User: The target is a BolA family protein from Alphaproteobacteria.

Target sequence: MNRAKRMETLIRNALSPTHLQVVDESARHAGHSGARPEGETHFKIVAVCPSFEGRGRAERHRVVYALLDQELRQGLHALSLDLASPSELGSPQSPQS

Starting antibody Fv, with heavy (HC) and light (LC) chains each numbered sequentially: VH: EVQLVESGGGLVQPGGSLRLSCAASGFTFSVYSMHWVRQAPGKGLEWVARIRTWAGYANYADSVKGRFTISADTSKNTAYLQMNSLRAEDTAVYYCAREDYSYGGDGLWYWGQGTLVTVSS VL: DIQMTQSPSSLSASVGDRVTITCRASQDIGDDWAWYQQKPGKAPKLLIYSLAPLQSGVPSRFSGSGSGTDFTLTISSLQPEDFATYYCQQERSSVWTFGQGTKVEIK

Modelled complex:
Amino acid sequence: MNRAKRMETLIRNALSPTHLQVVDESARHAGHSGARPEGETHFKIVAVCPSFEGRGRAERHRVVYALLDQELRQGLHALSLDLASPSELGSPQSPQS
Amino acid sequence: EVQLVESGGGLVQPGGSLRLSCAASGFTFSVYSMHWVRQAPGKGLEWVARIRTWAGYANYADSVKGRFTISADTSKNTAYLQMNSLRAEDTAVYYCAREDYSYGGDGLWYWGQGTLVTVSS
Amino acid sequence: DIQMTQSPSSLSASVGDRVTITCRASQDIGDDWAWYQQKPGKAPKLLIYSLAPLQSGVPSRFSGSGSGTDFTLTISSLQPEDFATYYCQQERSSVWTFGQGTKVEIK
């Protein structure tokens, strides 16, 4: 199971998100060596979790960093997060209905 | 390299409309939140709006709610600010910025150069 | 909206001075704060936020502290390049707000 799938599984099990994206951005940073960068080093995570209601953004980040501690020890170098509760999202800005 | 380039600023009369654009490159636009922050001449920073491009959800400052609409076109990697019913107090340099979280905190890590909007008779 | 009240609005200091800028939130924002630096004619730059000691490329003379409603930015030994305006900012609510700014002038 690759790192994206491991992190997705950890987050789904611990936080029960209503929306989750785990995006590997490592290729944007690996251009020099091409063949064998360490890979799976730079990720963007978007999560909407009902359990984040009433929690501040700093607290949410601590929760996710603690949850992913093993990955951070084993080669996850950069983690960009967008951690929201359902109520803070506001109204959809769909171009149409 | 992350780049944000604003455009669309100019002179407009009170009550008029103007649409600002923020062309983005160097990152996966569809999974980042984009912001507009403005600064009136000689004054401080005022947060205006945010859009979560991955779902189209937006939040607004009270001072612009109902008059301004933030949007994003992920096929063009561009965020927009549609400004209607403009007032003299909307005169400002408008910056677009990308929200990012790196090593323990949210913040506006990347900013464009700004585009000037002047609302004057 | 959560109001952020910053003080002082401006100050003049000499190179080497210790400078402290304070910010007060109208309600408890926990650790959900950041500080921005803006030099004349430039876009703002994220300087410090609560969960990280410093951003890459930010000199160690800058420090931030506080939780709840009262926060400080400290410059331990002011340098000529620190001539700028500094803004505190809260990210606790879905509507972000900045303080009014503190202009730091070097004598």

Expert: All structures and outcomes here are computed, not measured.

User: Would LC L51P be worth keeping for binding?

Expert: Not especially; predicted binding hardly changes. LC L51 in CDR-L2 rests against the target's helical A58, H61 and R62. Proline makes no lasting contact, so that patch seems to contribute little. The starting design remains the parent.

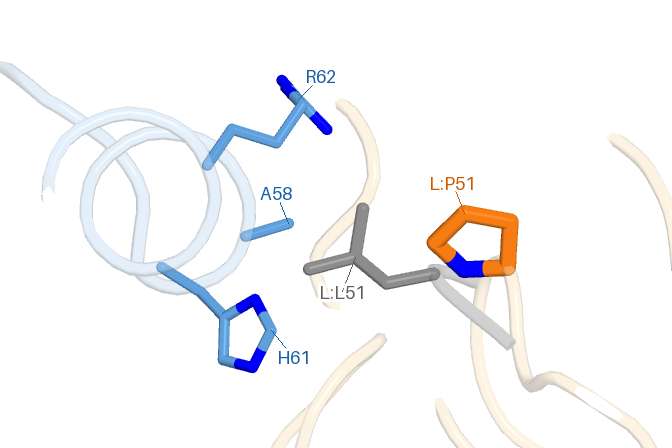
LC L51P beside target A58, H61 and R62, with the old side chain gray, the new one orange and target residues blue. These views use one predicted model apiece and draw its polar contacts as dashes; the text follows the consensus of the predictions, so the two can differ.

User: Would LC L51I/S94N count as affinity-maturing?

Expert: No, predicted affinity stays flat. Isoleucine keeps target A58 and R62 but loses H61, while asparagine in CDR-L3 touches target E88 as serine did.

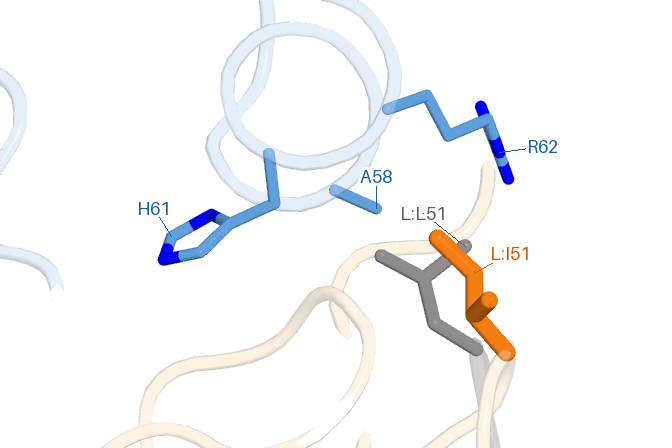
LC L51I with target A58, H61 and R62.

User: Assess whether HC N59K damages binding.

Expert: It doesn't; modelled binding is stable. This CDR-H2 position trades a hydrogen bond to the backbone of target E88 for contact with G90, so the bond looks dispensable.

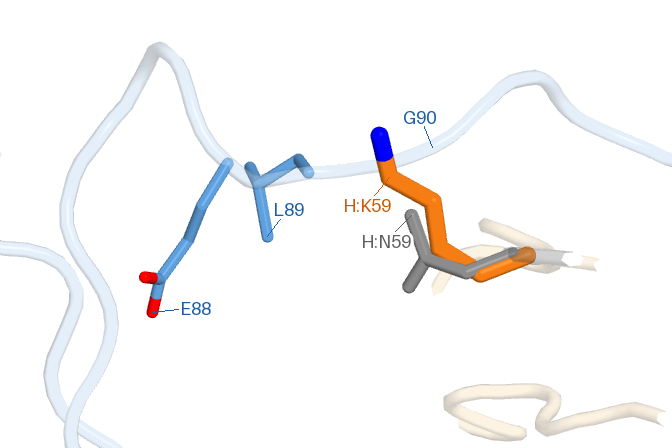
HC N59K with target E88, L89 and G90.

User: Tell me what HC E99D does to affinity.

Expert: It leaves predicted affinity about the same. HC E99 in CDR-H3 forms a salt bridge with target R57 but also lies near the acidic D82. The shorter aspartate only grazes target K44, so losing an attraction and a repulsion may cancel out.

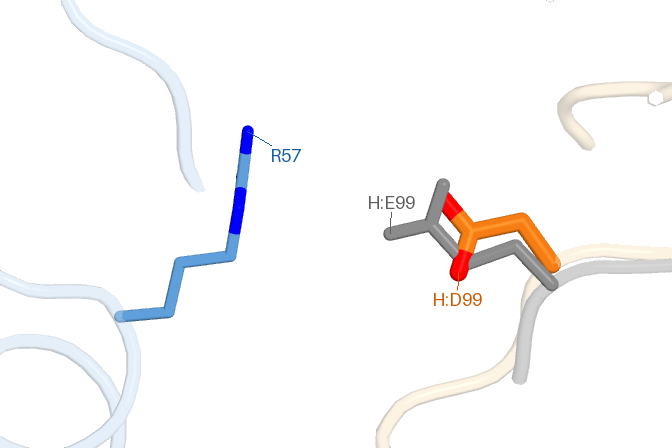
HC E99D with target R57.

User: How should LC R92K rank against the parent?

Expert: Below it in predicted binding. The CDR-L3 arginine lies against target G56, whereas lysine only brushes the G54 to G56 loop. The charge is unchanged, so arginine's reach and flat guanidinium group probably matter.

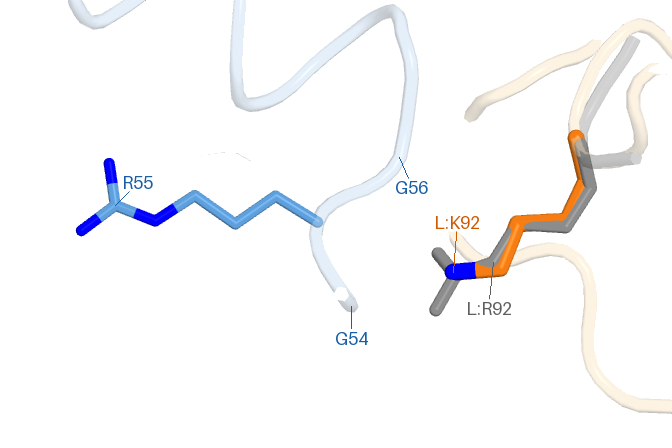
LC R92K with target G54, R55 and G56.

User: Would HC G56L be worth adopting?

Expert: Not especially; computed binding is similar. The backbone hydrogen bond from CDR-H2 to target Q93 survives. Leucine adds contact with target P95, but neighbouring HC Y57 loses target G90.

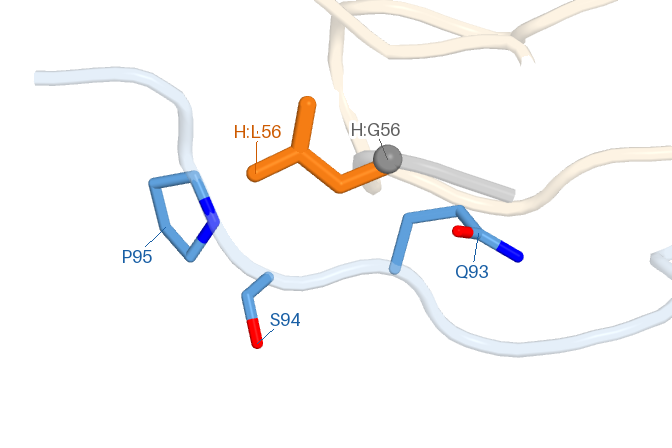
HC G56L with target Q93, S94 and P95.

User: Does HC D106E mature affinity?

Expert: No, expected affinity holds level. Either acid at this CDR-H3 position touches target R57 and forms a salt bridge with it, so the extra length seems tolerated.

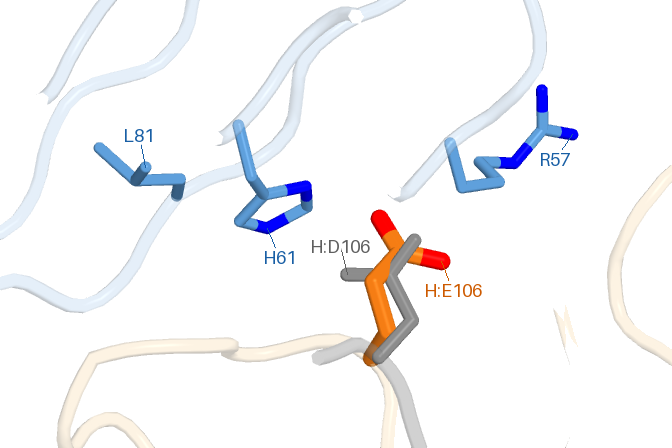
HC D106E with target R57, H61 and L81.

User: Does HC T28I with LC S94L harm binding?

Expert: No, predicted binding is steady. The CDR-H1 threonine only skims target E25 and R28, while isoleucine settles against R28. Leucine keeps serine's contact with target E88, but HC N59 loses its bond to that residue. The starting design is still the parent.

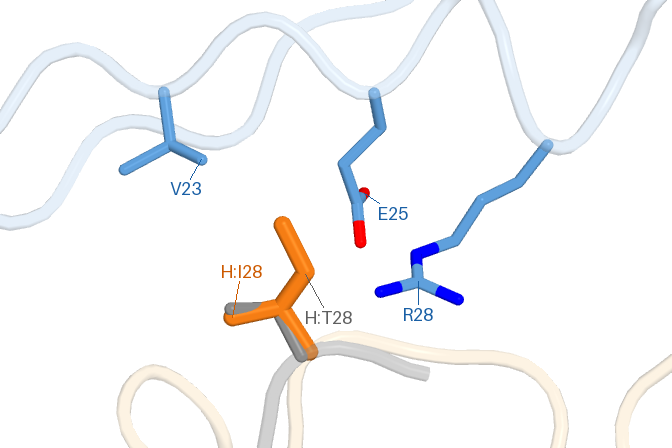
HC T28I with target V23, E25 and R28.

User: What does LC E91Q do to affinity?

Expert: It leaves modelled affinity essentially unchanged. The CDR-L3 glutamate touches target R57 without a salt bridge, which may explain why a neutral glutamine that scarcely reaches it costs so little.

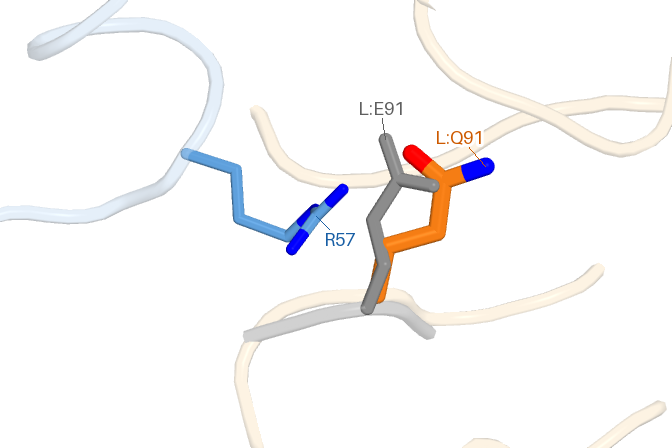
LC E91Q with target R57.

User: Where does LC D32G rank against the parent?

Expert: Lower in predicted binding. The CDR-L1 aspartate sits against target G56 and R57 and hydrogen-bonds to the backbone of R57 and A58. A carboxylate suits the exposed amides at the start of a helix, and glycine loses all these contacts.

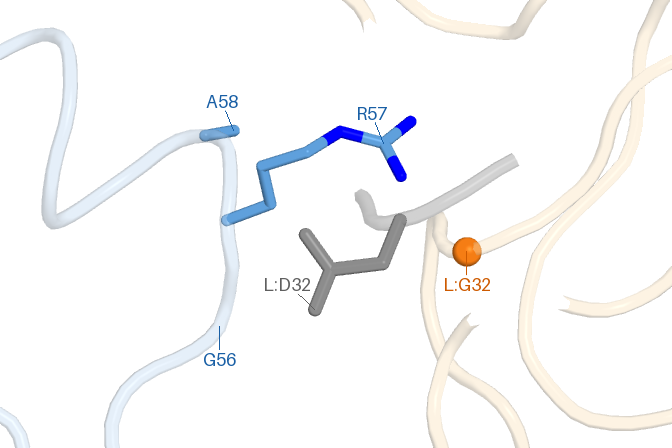
LC D32G with target G56, R57 and A58.

User: Would HC Y103I with LC E91D be worth keeping?

Expert: Yes, predicted binding improves, and this becomes the parent. In CDR-H3, HC Y103 offered a backbone hydrogen bond to target Y65. Isoleucine nestles against Y65 and L72, and its backbone bonds to that of strand residue L79. LC D91 makes the salt bridge to target R57 that glutamate lacked.

Elsewhere, HC R50 and R52 no longer crowd the like-charged target R57, and HC R50 pairs with target D82. Better hydrophobic fit and charge pairing could both help; neither mutation is tested alone.

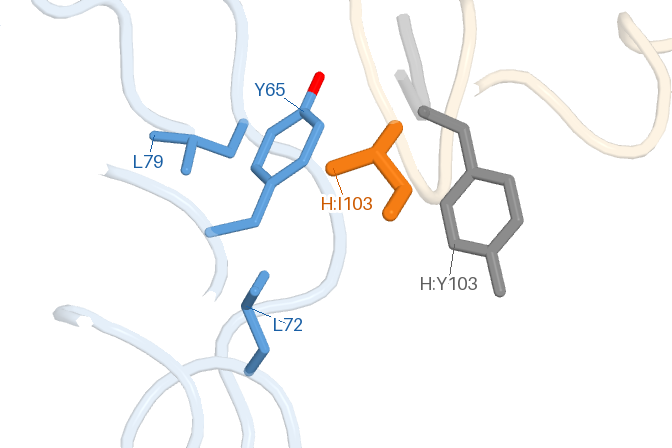
HC Y103I with target Y65, L72 and L79.

User: Would HC S102I/I103G be considered affinity-maturing?

Expert: No, it erodes predicted affinity. HC S102 touched target S80, while isoleucine there only grazes L79. Glycine at HC 103 gives up target L72, the L79 backbone bond and most contact with Y65. HC R50 and R52 also lose their salt bridges to target D82. Emptying the hydrophobic patch is a plausible cause, though the mutations aren't separated.

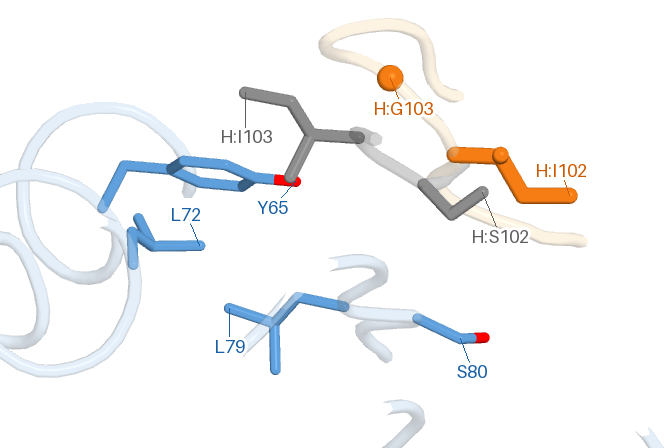
HC S102I/I103G with target Y65, L72, L79 and S80.

User: Assess whether HC R52G damages binding.

Expert: It does; predicted binding suffers badly. This CDR-H2 arginine forms salt bridges with target D82 and E88 and touches L89. Glycine keeps none of that, and HC Y57 loses target S91 and P92. The arginine probably both matches the acids and steadies its loop.

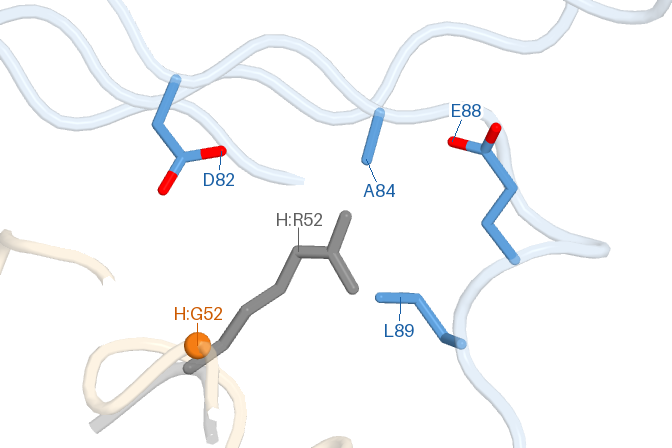
HC R52G with target D82, A84, E88 and L89.

User: Tell me what HC W54V/G104W does to affinity.

Expert: It lowers computed affinity sharply. HC W54 in CDR-H2 covers target strand residues H19, V46 and V48 and hydrogen-bonds to D82; valine retains only V46. In CDR-H3, glycine lay just within reach of target H77 and A78, and tryptophan finds no lasting partner. Losing the broad ring likely hurts, but the new bulk may too.

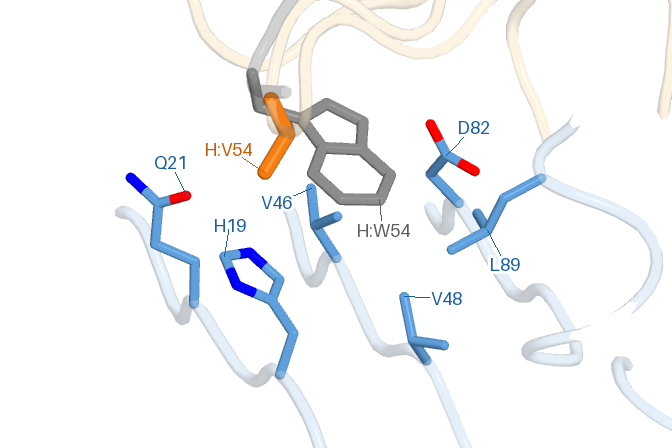
HC W54V with target H19, Q21, V46, V48, D82 and L89.

User: How should HC Y32D/Y110L rank against the parent?

Expert: Below it, as modelled. HC Y32 in CDR-H1 touches target E25 and K44 and hydrogen-bonds to E25. The short aspartate loses both and may be repelled by E25. Neither residue at HC 110 in CDR-H3 engages the target, though an indirect effect remains possible.

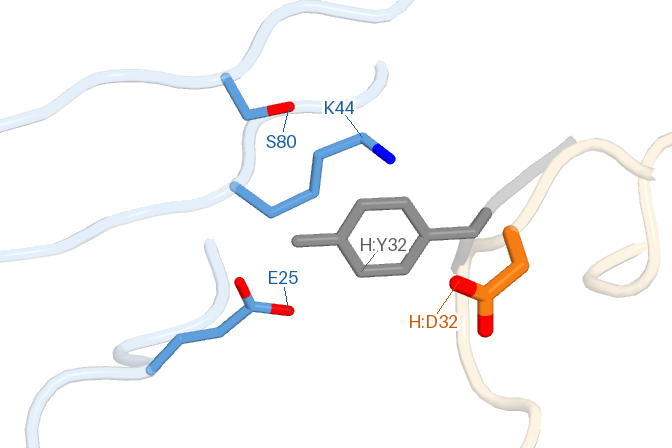
HC Y32D with target E25, K44 and S80.

User: Would HC A55L be worth adopting?

Expert: Yes, predicted binding improves, making this the parent. The CDR-H2 alanine had no stable contact, while leucine reaches target H19 and L89. HC R52 gains target A84 and HC W54 gains A47, although HC R50 loses its salt bridge to D82. Leucine appears to fill a gap beside the tryptophan.

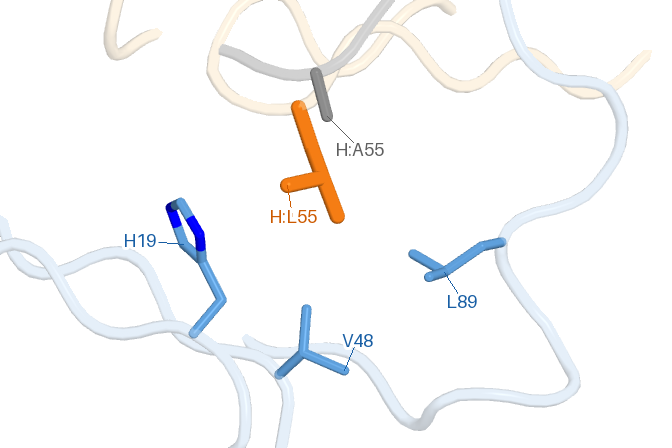
HC A55L with target H19, V48 and L89.

User: Is HC L55P affinity-maturing?

Expert: No, expected affinity falls. Proline keeps target H19 but misses L89, and HC W54 loses target A47 and V48. Like alanine, proline seems too short to span the gap, and its rigid backbone may shift the loop.

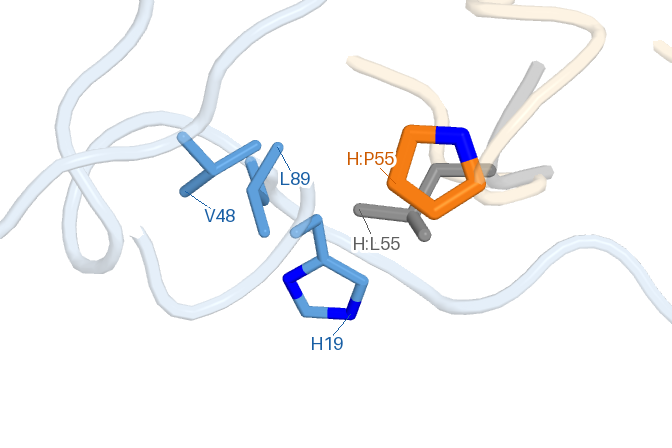
HC L55P with target H19, V48 and L89.

User: Does HC N59M with LC D91F damage binding?

Expert: It does; predicted binding declines. Methionine swaps the hydrogen bond to target E88's backbone for contact with G90. Phenylalanine still touches target R57 but cannot form a salt bridge, and HC I103 loses target L72. Lysine made a similar swap at HC 59 harmlessly in an earlier parent, which points to LC D91F without proving it.

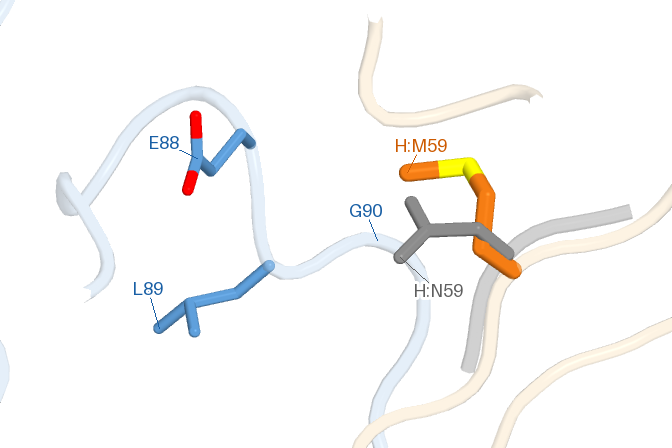
HC N59M with target E88, L89 and G90.

User: Which design is best overall?

Expert: The one carrying HC A55L/Y103I and LC E91D. Its predicted binding is far better than the starting design's, and its interface is modelled with confidence.

Final sequence: VH: EVQLVESGGGLVQPGGSLRLSCAASGFTFSVYSMHWVRQAPGKGLEWVARIRTWLGYANYADSVKGRFTISADTSKNTAYLQMNSLRAEDTAVYYCAREDYSIGGDGLWYWGQGTLVTVSS VL: DIQMTQSPSSLSASVGDRVTITCRASQDIGDDWAWYQQKPGKAPKLLIYSLAPLQSGVPSRFSGSGSGTDFTLTISSLQPEDFATYYCQQDRSSVWTFGQGTKVEIK

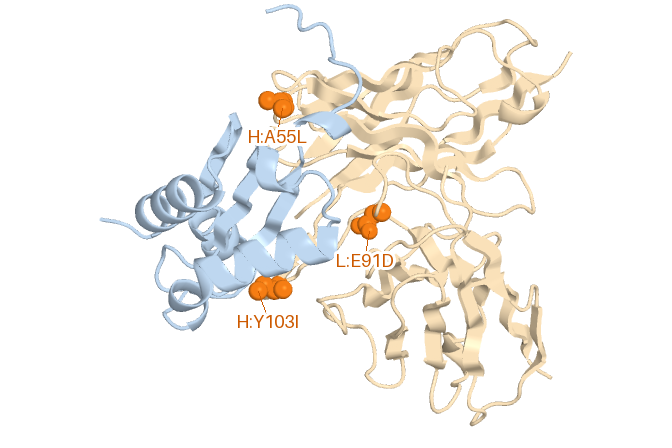
The final complex, with the target pale blue, the binder pale orange and side chains that differ from the start as orange spheres.

User: What does this target want from a binder?

Expert: The predictions favor a CDR-H2 with arginine at HC 52 for target D82 and E88, tryptophan at HC 54 over V46 and V48, and leucine at HC 55 spanning H19 and L89. They also favor isoleucine at HC 103 against target Y65 and L72, and tyrosine at HC 32 beside E25 and K44. Around target G54 to A58, they prefer aspartates at LC 32 and 91 and arginine at LC 92. The evidence for HC 32, 54 and 103 and LC 91 comes from paired mutations, so it is less certain.

They disfavor shrinking these side chains, replacing LC R92 even with lysine, and probably crowding target R57 with positive charge. The mutations tried at LC 51 and 94 and HC 28, 56, 99 and 106 bring little predicted change, so an added contact alone is no promise of tighter binding.